User: The target is a WYL domain-containing protein from Bacillus, and the binder is an antibody Fv.

Target sequence: MNTFQLQFQRLLEKDQAAEIIYLASNGELSHRVIHVKEVTPYYIRAYCNLRKTTRTFSLQNILSVFPKQAKRISPHHVAAW

Starting design: VH: QVHLVQSGAEVKEPGSSVTVSCKASGGSSGLIVVSWVRQAPGQGLEWMGGILLNNGQTTSAQRFQGRVTFTADESTTTVYMDLSSLRSDDTAVYYCARQDLEDEDSPSDEEDEMKISWGQGTLVTVSS VL: EIVMTQSPATLSLSSGERATLSCRASRSVGKALAWYQQKPGQAPRLLIYDASTRATGFSARFAGSGSGTEFTLTISSLQSEDSAIYYCQQLSSLTPLTFGQGTKVEIK

Folding the sequences together gives this model.
């Protein structure tokens, strides 16, 4: 079982964003902020901040996953996402 | 549009094996996942596993591990499910279901919709 | 394994009534929840994915909602062609990708 699959499941359960490094088929690397919607043994479907819509990422092409700490809104600290 | 045609109904003896084929016509590039789902008479749907055609990766539900094998023949656009050591409770209609997904490599910024094409189903009857 | 439980088992309603089908997961699946429609003698059809996104080819009468462990499929004005068995399925990752046992919708 792919260890990222379990990590994505946990992120999905917590509704927690993640940063990933994705390897395109042409060998280019990209850094993405994603919000996971679906996890399967083969791929994830996630809202991608870069693309501003839901995209499919092949699990085998995800090189790293970093859970993103949720931004908390406080009375004196409001930020746009 | 992807059209899936499965092999015909089979009657099998307990302890034997069956191969169900699923041939695609049409289809696209991108990520292609073929899943297998069975349905015993009068019962619900049961996910068995599947295959990612792009690299041949397979996954099966634990209850079928050791008995089920998924393979593909790229030249004929056909996927196969082999189920061995058949018993009477394997009597079911077996469906292939195919997803053609836009990999993130796609140059389009369009949303990747979830679309599933289903085969017509294959009845496998294991005599009691 | 994540167990998906649907209720009721059978829902008998008159044409034009609102049907409400429930699906509960044994642990959170976020919004990774699909609904399928299956008519007698036919393969299932994808109806709803991502908990609330309607698949192409289904009327706006069908609506999905929920997240986490509780999900609902609503048919706002039941038509005769909606008579079918409806299944939910979780897509939150761990194999197997389990289905609920189904809810049969009948027109009185």
């Amino acid at each position: 079982m792919n260890t990222f699959q379990l990590q994505f499941q946990r992120l999905l359960e917590k509704d927690q964003a993640a940063e990933i490094i994705y390897l395109a088929s042409n060998g280019e690397l990209s850094h993405r902020v994603i919000h996971v919607k679906e996890v399967t043994p083969y791929y994830i479907r996630a809202y991608c901040n870069l693309r501003k819509t839901t995209r499919t990422f092949s699990l085998q092409n995800i090189l790293s996953v970093f859970p993103k700490q949720a931004k908390r809104i406080s009375p004196h600290h409001v930020a746009a996402w | 549009q992807v059209h899936l045609v499965q092999s015909g109904a089979e009657v099998k003896e307990p302890g034997s094996s069956v191969t169900v084929s699923c041939k695609a016509s049409g289809g696209s590039s991108g990520l292609i996942v073929v899943s297998w789902v069975r349905q015993a008479p009068g019962q619900g749907l049961e996910w068995m596993g599947g295959i990612l055609l792009n690299n041949g990766q397979t996954t099966s539900a634990q209850r079928f591990q050791g008995r089920v094998t998924f393979t593909a023949d790229e030249s004929t656009t056909t996927v196969y499910m082999d189920l061995s050591s058949l018993r009477s409770d394997d009597t079911a209609v077996y469906y292939c279901a195919r997803q053609d997904l836009e990999d993130e490599d796609s140059p389009s910024d369009e949303e990747d919709e979830m679309k599933i094409s289903w085969g017509q189903g294959t009845l496998v009857t294991v005599s009691s | 394994e994540i167990v998906m439980t649907q209720s009721p088992a059978t829902l008998s309603l008159s044409s034009g009534e609102r049907a409400t089908l429930s699906c509960r997961a044994s642990r959170s699946v976020g919004k990774a929840l699909a609904w399928y429609q299956q008519k007698p003698g036919q393969a299932p059809r994808l109806l709803i994915y991502d908990a609330s996104t309607r698949a192409t080819g289904f009327s706006a009468r069908f609506a999905g909602s929920g997240s986490g462990t509780e999900f609902t499929l609503t048919i706002s004005s039941l038509q005769s062609e909606d008579s079918a068995i409806y299944y939910c399925q979780q897509l939150s990752s761990l194999t197997p990708l389990t289905f609920g046992q189904g809810t049969k919708v009948e027109i009185k």

How does this design sit on the target?

Advisor: The acidic CDR-H3 of the heavy chain (HC) lies along the target's Thr54–Phe57 strand, with HC Glu104 forming salt bridges to target Arg32, Arg51 and Arg55. CDR-H1 and CDR-H2 gather around target Tyr42 and Tyr43. The light chain (LC) pairs with the backbone of target Val39 and meets the helix running from Gln5 to Glu13.

Antibody residues carry HC or LC and are numbered sequentially along each chain; unlabelled residues are the target's. All structures and effects on binding here are computed predictions, not laboratory measurements.

User: Is predicted binding enhanced by the LC A32Y mutant?

Advisor: No, it is greatly diminished. LC Ala32 in CDR-L1 rests against Leu12 on the target helix. With tyrosine there is no reliable placement of the antibody, so the new contacts are unknown. A space that suits a methyl group probably cannot take an aromatic ring.

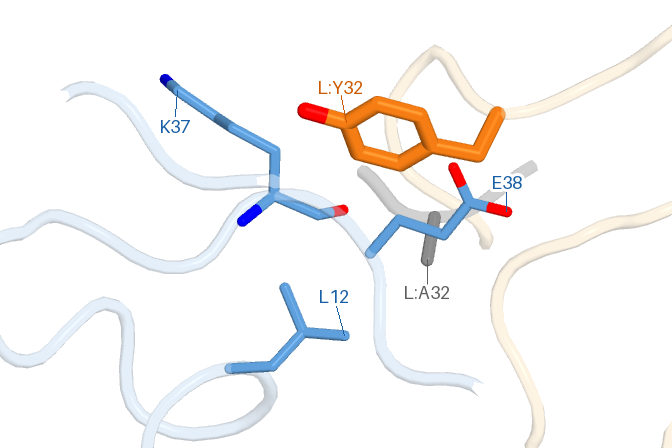
LC A32Y near target Leu12, Lys37 and Glu38, with the old side chain gray, the new one orange and target residues blue. In every panel, a dashed line is a polar contact in that particular model; the discussion ignores those that don't recur across predictions.

User: Say whether HC L52F raises predicted binding.

Advisor: It doesn't; it lowers it. HC Leu52 in CDR-H2 lies against Tyr42. The mutant's binding mode is uncertain, but a larger, rigid ring may fit poorly among the residues surrounding that tyrosine.

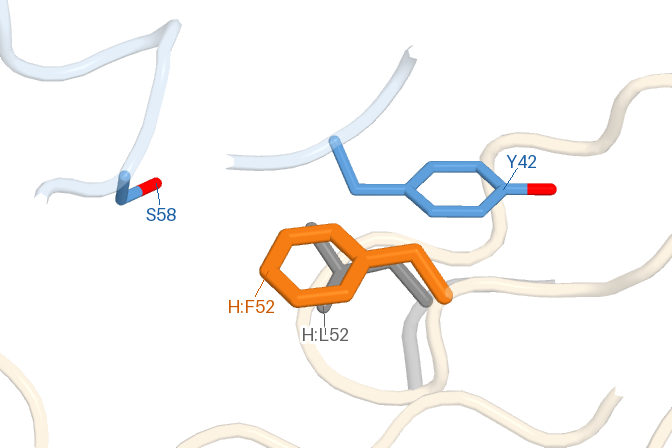
HC L52F with target Tyr42 and Ser58.

User: True or false: HC L101V would boost modelled affinity.

Advisor: False; modelled affinity goes down. HC Leu101 in CDR-H3 touches both Tyr43 and Thr56. The shorter valine may fail to span them, though there is no dependable structure to confirm this.

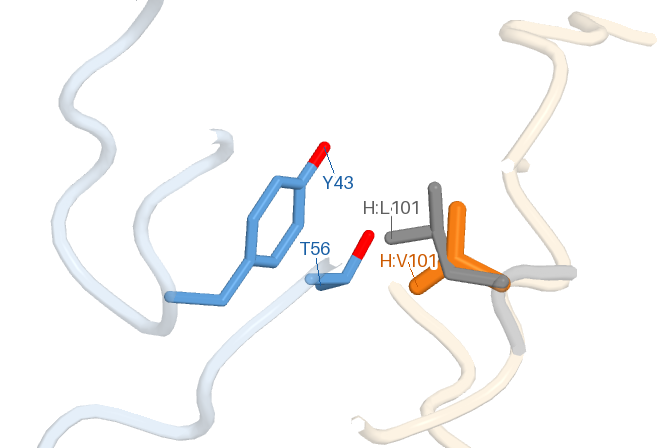
HC L101V with target Tyr43 and Thr56.

User: Do HC L101K and HC S108E together enhance binding?

Advisor: No, predicted binding is diminished. Lysine puts a charge where leucine meets Tyr43 and Thr56. HC Ser108, also in CDR-H3, holds Arg55 through its backbone, a bond that needs no acidic side chain. The mutant complex is too uncertain to interpret, and neither replacement can be blamed separately.

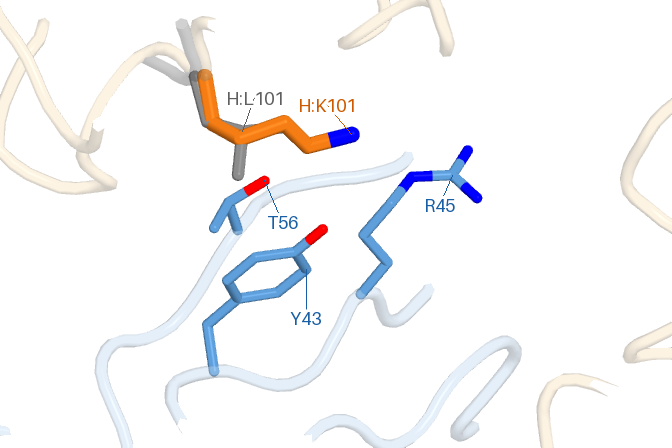
HC L101K with target Tyr43, Arg45 and Thr56.

User: Say whether LC S28H with LC L97F raises binding.

Advisor: It doesn't; the pair is predicted to lower it. Both original residues only graze the target. LC His28 in CDR-L1 now presses on Glu13, and LC Phe97 in CDR-L3 on Thr40 and Pro41. However, LC Ala32 loses Leu12 and HC Thr59 loses its packing against Tyr42, so the added bulk may displace existing contacts.

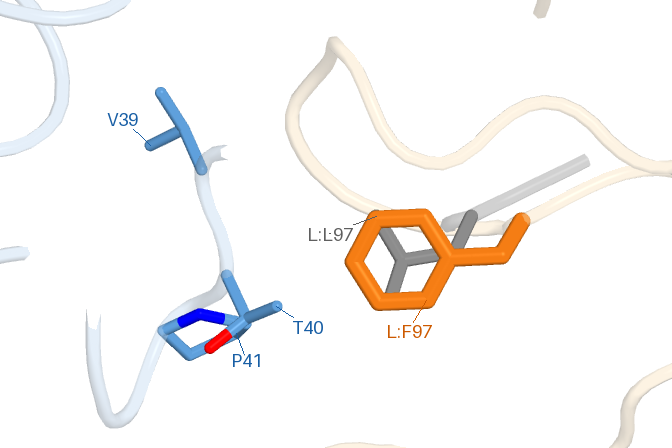
LC L97F with target Val39, Thr40 and Pro41.

User: True or false: HC S106R would boost affinity.

Advisor: False; computed affinity stays level. HC Ser106 in CDR-H3 hydrogen-bonds to Arg51 and Arg55 through its backbone, and arginine keeps the Arg55 bond. Contact through the main chain may explain the tolerance. The replacement is not kept.

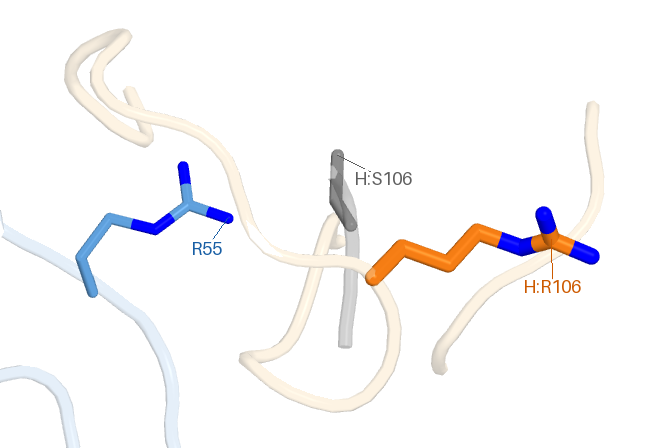
HC S106R with target Arg55.

User: Is binding enhanced by HC G50P?

Advisor: No, it is predicted to be sharply diminished. The backbone of HC Gly50 in CDR-H2 hydrogen-bonds to Tyr42. Proline lacks an amide hydrogen and restricts backbone shape, either of which could disrupt this arrangement, although the mutant yields no trustworthy pose.

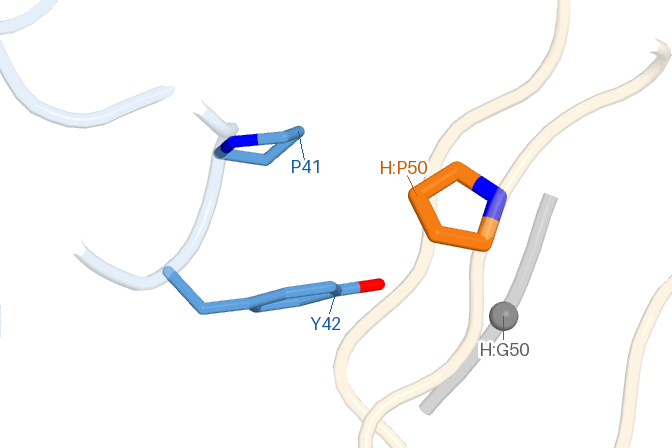
HC G50P with target Pro41 and Tyr42.

User: Say whether HC L101H raises predicted binding.

Advisor: It does, and this mutant becomes the current lead. Histidine keeps leucine's packing against Tyr43 and Thr56 and adds hydrogen bonds to both, while HC Leu31 gains contact with Tyr43. A compact polar ring seems to suit these hydroxyl-bearing residues, combining packing and hydrogen bonding in a way that valine or a flexible lysine may not.

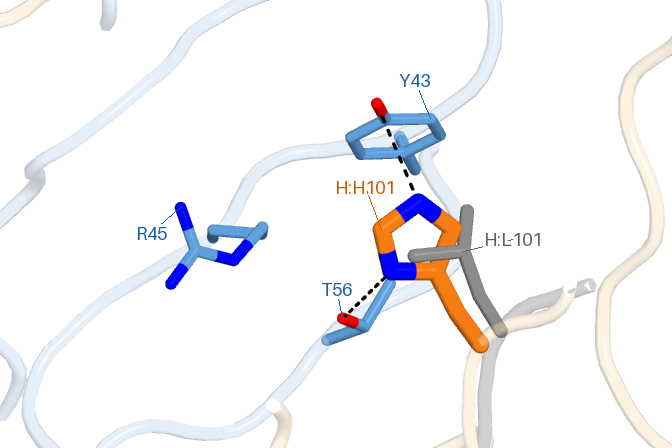
HC L101H with target Tyr43, Arg45 and Thr56.

User: True or false: LC G30V would boost the current lead's affinity.

Advisor: False; expected affinity goes down. LC Gly30 in CDR-L1 only brushes Leu12. Valine sits against Leu12 and Glu13, but LC Ala32 loses its own contact with Leu12, suggesting that a side chain here props the loop away from the helix.

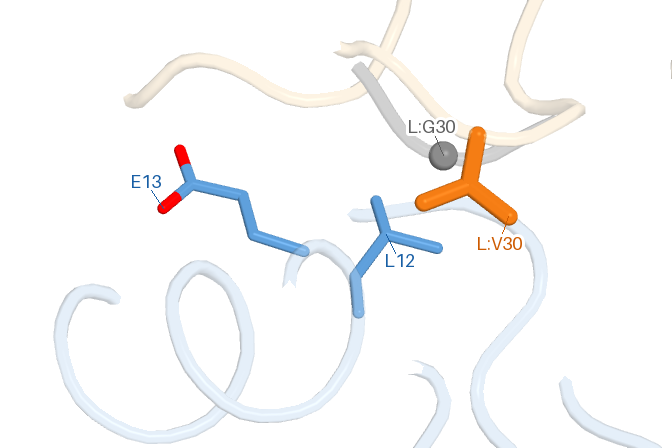
LC G30V with target Leu12 and Glu13.

User: Is binding enhanced by HC D112E?

Advisor: No, predicted binding is essentially unaltered, so the current lead stands. Glutamate keeps this CDR-H3 position's hydrogen bond to Thr56 but gives up backbone bonds to Arg45 and Thr54. HC Met114 takes over from LC Tyr49 in packing against Arg45, and the gains and losses may cancel.

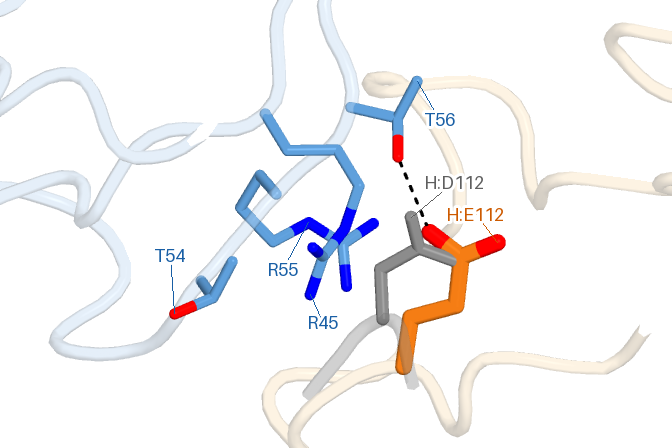
HC D112E with target Arg45, Thr54, Arg55 and Thr56.

User: Say whether HC E110K raises modelled binding.

Advisor: It does, and it joins the current lead. Either residue bonds to Arg55 through its backbone, so the direct contact doesn't explain the gain. Elsewhere in CDR-H3, backbone bonds form from HC Glu102 to Thr56 and from HC Asp103 to Arg55, while some to Arg51 disappear. Lysine may ease repulsion within this very acidic loop and let it settle differently.

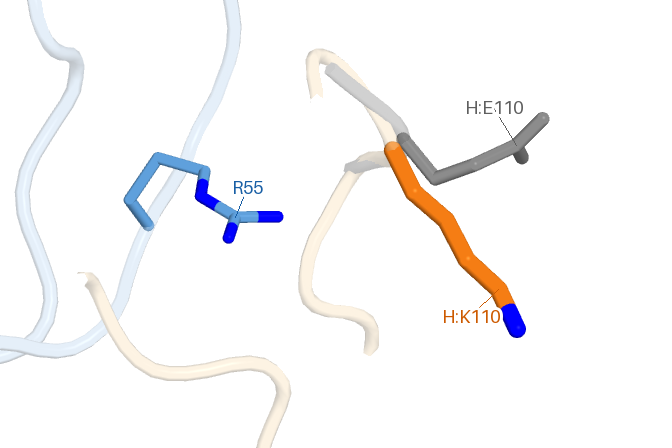
HC E110K with target Arg55.

User: True or false: HC L53P with LC G30Y would boost affinity.

Advisor: False; predicted affinity falls steeply. HC position 53 in CDR-H2 makes no lasting target contact before or after. LC Tyr30 reaches Leu12 and hydrogen-bonds to Asp15, but LC Ala32 loses Leu12 and LC Ser28 loses its packing against Glu13. This resembles the valine result, although proline could also distort CDR-H2.

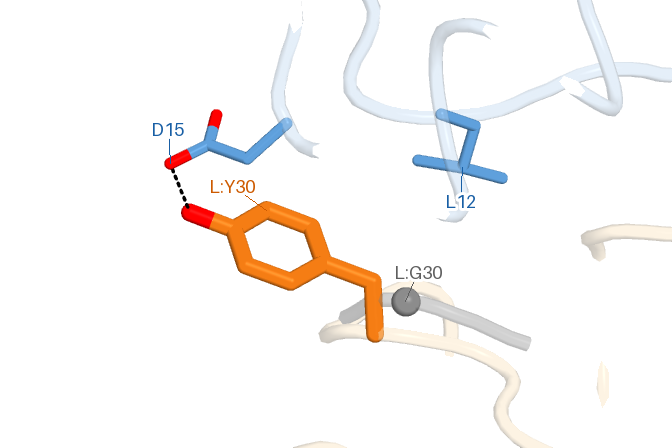
LC G30Y with target Leu12 and Asp15.

User: Is binding enhanced by HC D103E with LC S93G?

Advisor: Yes, computed binding is enhanced, and both are carried forward. In CDR-L3, glycine gives up serine's packing and its Gln9 hydrogen bond but keeps the backbone bonds to Gln5 and Val39. In CDR-H3, HC Glu103 only skims Arg55 and Thr56, which aspartate contacts directly, while HC Ser106 and HC Ser108 gain backbone bonds to Arg51. The contacts don't clearly explain the improvement, and neither replacement is tested alone.

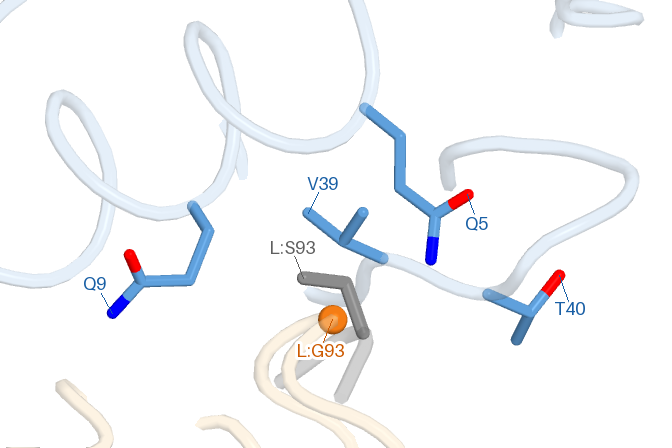
LC S93G with target Gln5, Gln9, Val39 and Thr40.

User: Say whether HC Q57T raises binding.

Advisor: It doesn't; predicted binding is flat, and glutamine stays. HC Gln57 in CDR-H2 hydrogen-bonds to the Pro41 backbone and leans on Tyr42. The shorter threonine loses that bond and scarcely reaches Tyr42, which suggests that these contacts contribute little.

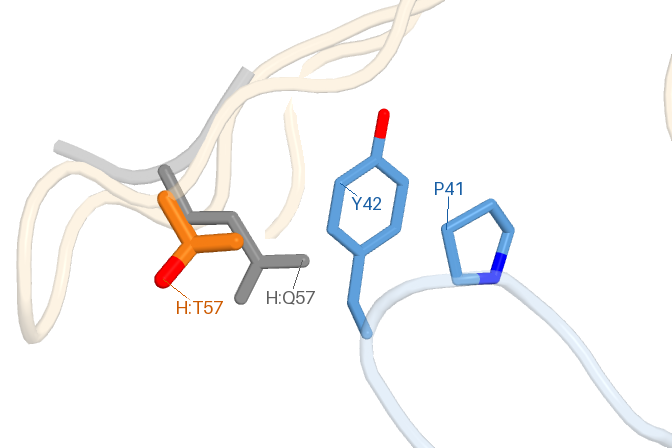
HC Q57T with target Pro41 and Tyr42.

User: True or false: HC D105E would boost affinity.

Advisor: False; modelled affinity stays level, and the current lead is unchanged. Either acid at this CDR-H3 position touches Ala24 and hydrogen-bonds to Ser25, so the extra length seems to offer nothing new.

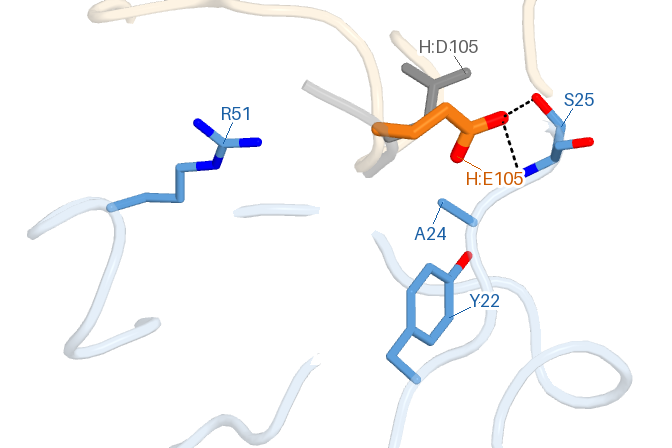
HC D105E with target Tyr22, Ala24, Ser25 and Arg51.

User: Is binding enhanced by HC D105N with HC D112E?

Advisor: Yes, predicted binding is enhanced, and both enter the current lead. HC Asn105 keeps the Ser25 bond but leaves Ala24, and HC Glu112 keeps the Thr56 bond but loses backbone pairing with Thr54. New contacts link HC Glu103 to Ser25, HC Met114 to Arg45 and LC Asp50 to Lys37.

Bonding to serine needs no charge, so a neutral amide may help this acidic loop. HC D112E alone is neutral in an earlier background, but without a lone HC D105N mutant the credit belongs to the pair.

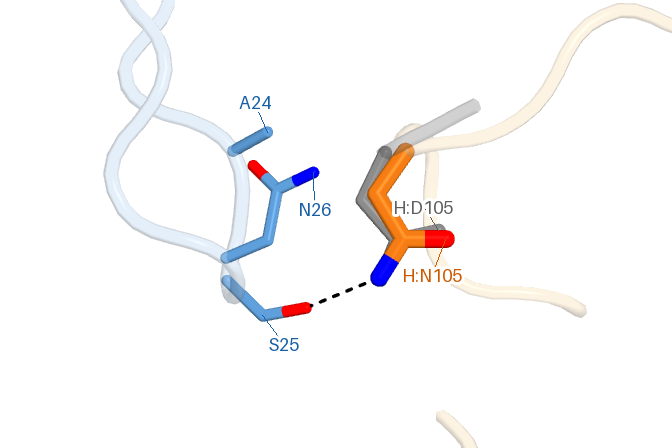
HC D105N with target Ala24, Ser25 and Asn26.

User: Say whether HC Q57T raises binding in this new background.

Advisor: It doesn't; computed binding is again flat, and the replacement is dropped. Threonine loses the Pro41 bond and most contact with Tyr42, while HC Asn55 gains packing against Gln60. Glutamine's reach again appears dispensable.

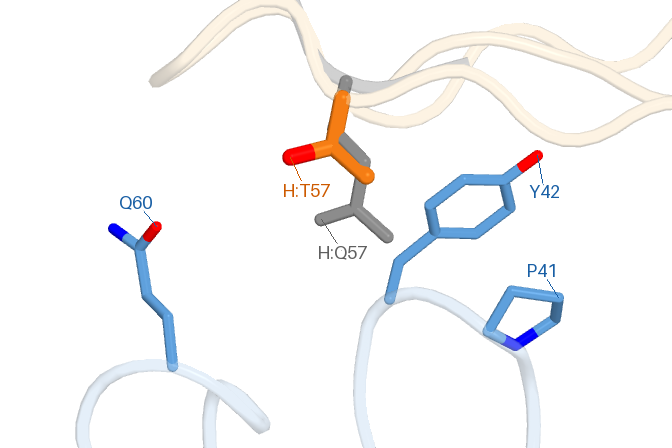
HC Q57T with target Pro41, Tyr42 and Gln60.

User: True or false: HC E104G with LC G30Y would boost affinity.

Advisor: False; predicted affinity drops sharply. HC Glu104 lies against Tyr22 and Phe57 and forms salt bridges to Arg32, Arg51 and Arg55. Glycine offers only backbone bonds to Arg32, Arg55 and Thr56. LC Tyr30 again reaches Leu12 and Asp15. Losing the acid from the arginine cluster is probably costly, but the tyrosine also appears in another poor mutant, so the blame cannot be divided.

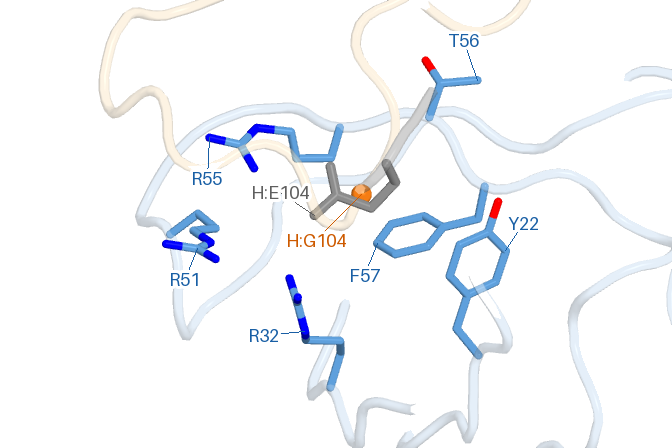
HC E104G with target Tyr22, Arg32, Arg51, Arg55, Thr56 and Phe57.

User: Which design is best overall?

Advisor: The current lead, which carries HC L101H, HC D103E, HC D105N, HC E110K, HC D112E and LC S93G. It is predicted to bind far better than the starting design, and its interface is modelled with confidence.

Final design: VH: QVHLVQSGAEVKEPGSSVTVSCKASGGSSGLIVVSWVRQAPGQGLEWMGGILLNNGQTTSAQRFQGRVTFTADESTTTVYMDLSSLRSDDTAVYYCARQDHEEENSPSDKEEEMKISWGQGTLVTVSS VL: EIVMTQSPATLSLSSGERATLSCRASRSVGKALAWYQQKPGQAPRLLIYDASTRATGFSARFAGSGSGTEFTLTISSLQSEDSAIYYCQQLSGLTPLTFGQGTKVEIK

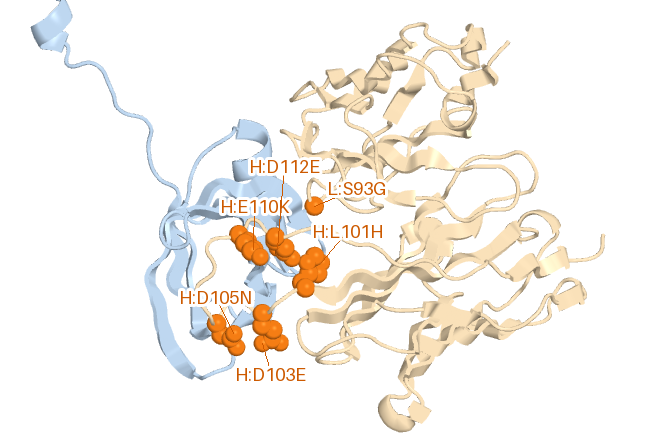
The final complex, with the target pale blue, the binder pale orange and side chains that differ from the start as orange spheres.

User: What does this target want from a binder?

Advisor: The predictions favor a CDR-H3 with a polar ring at HC 101, against Tyr43 and Thr56, and probably an acid at HC 104, facing Arg32, Arg51 and Arg55. The rest of the loop need not be so acidic: lysine is favored at HC 110, as is a neutral hydrogen-bonding partner for Ser25 at HC 105 when combined with glutamate at HC 112.

They also favor keeping HC Gly50 and HC Leu52 beside Tyr42, the small LC Gly30 and LC Ala32 against the helix at Leu12, and the backbone pairing of LC 91 and LC 93 with Val39. They disfavor bulk at LC 30 and LC 32, proline at HC 50, phenylalanine at HC 52 and valine at HC 101. On this surface, a larger side chain can make new contacts and still lower predicted binding, apparently by disturbing those of its neighbors.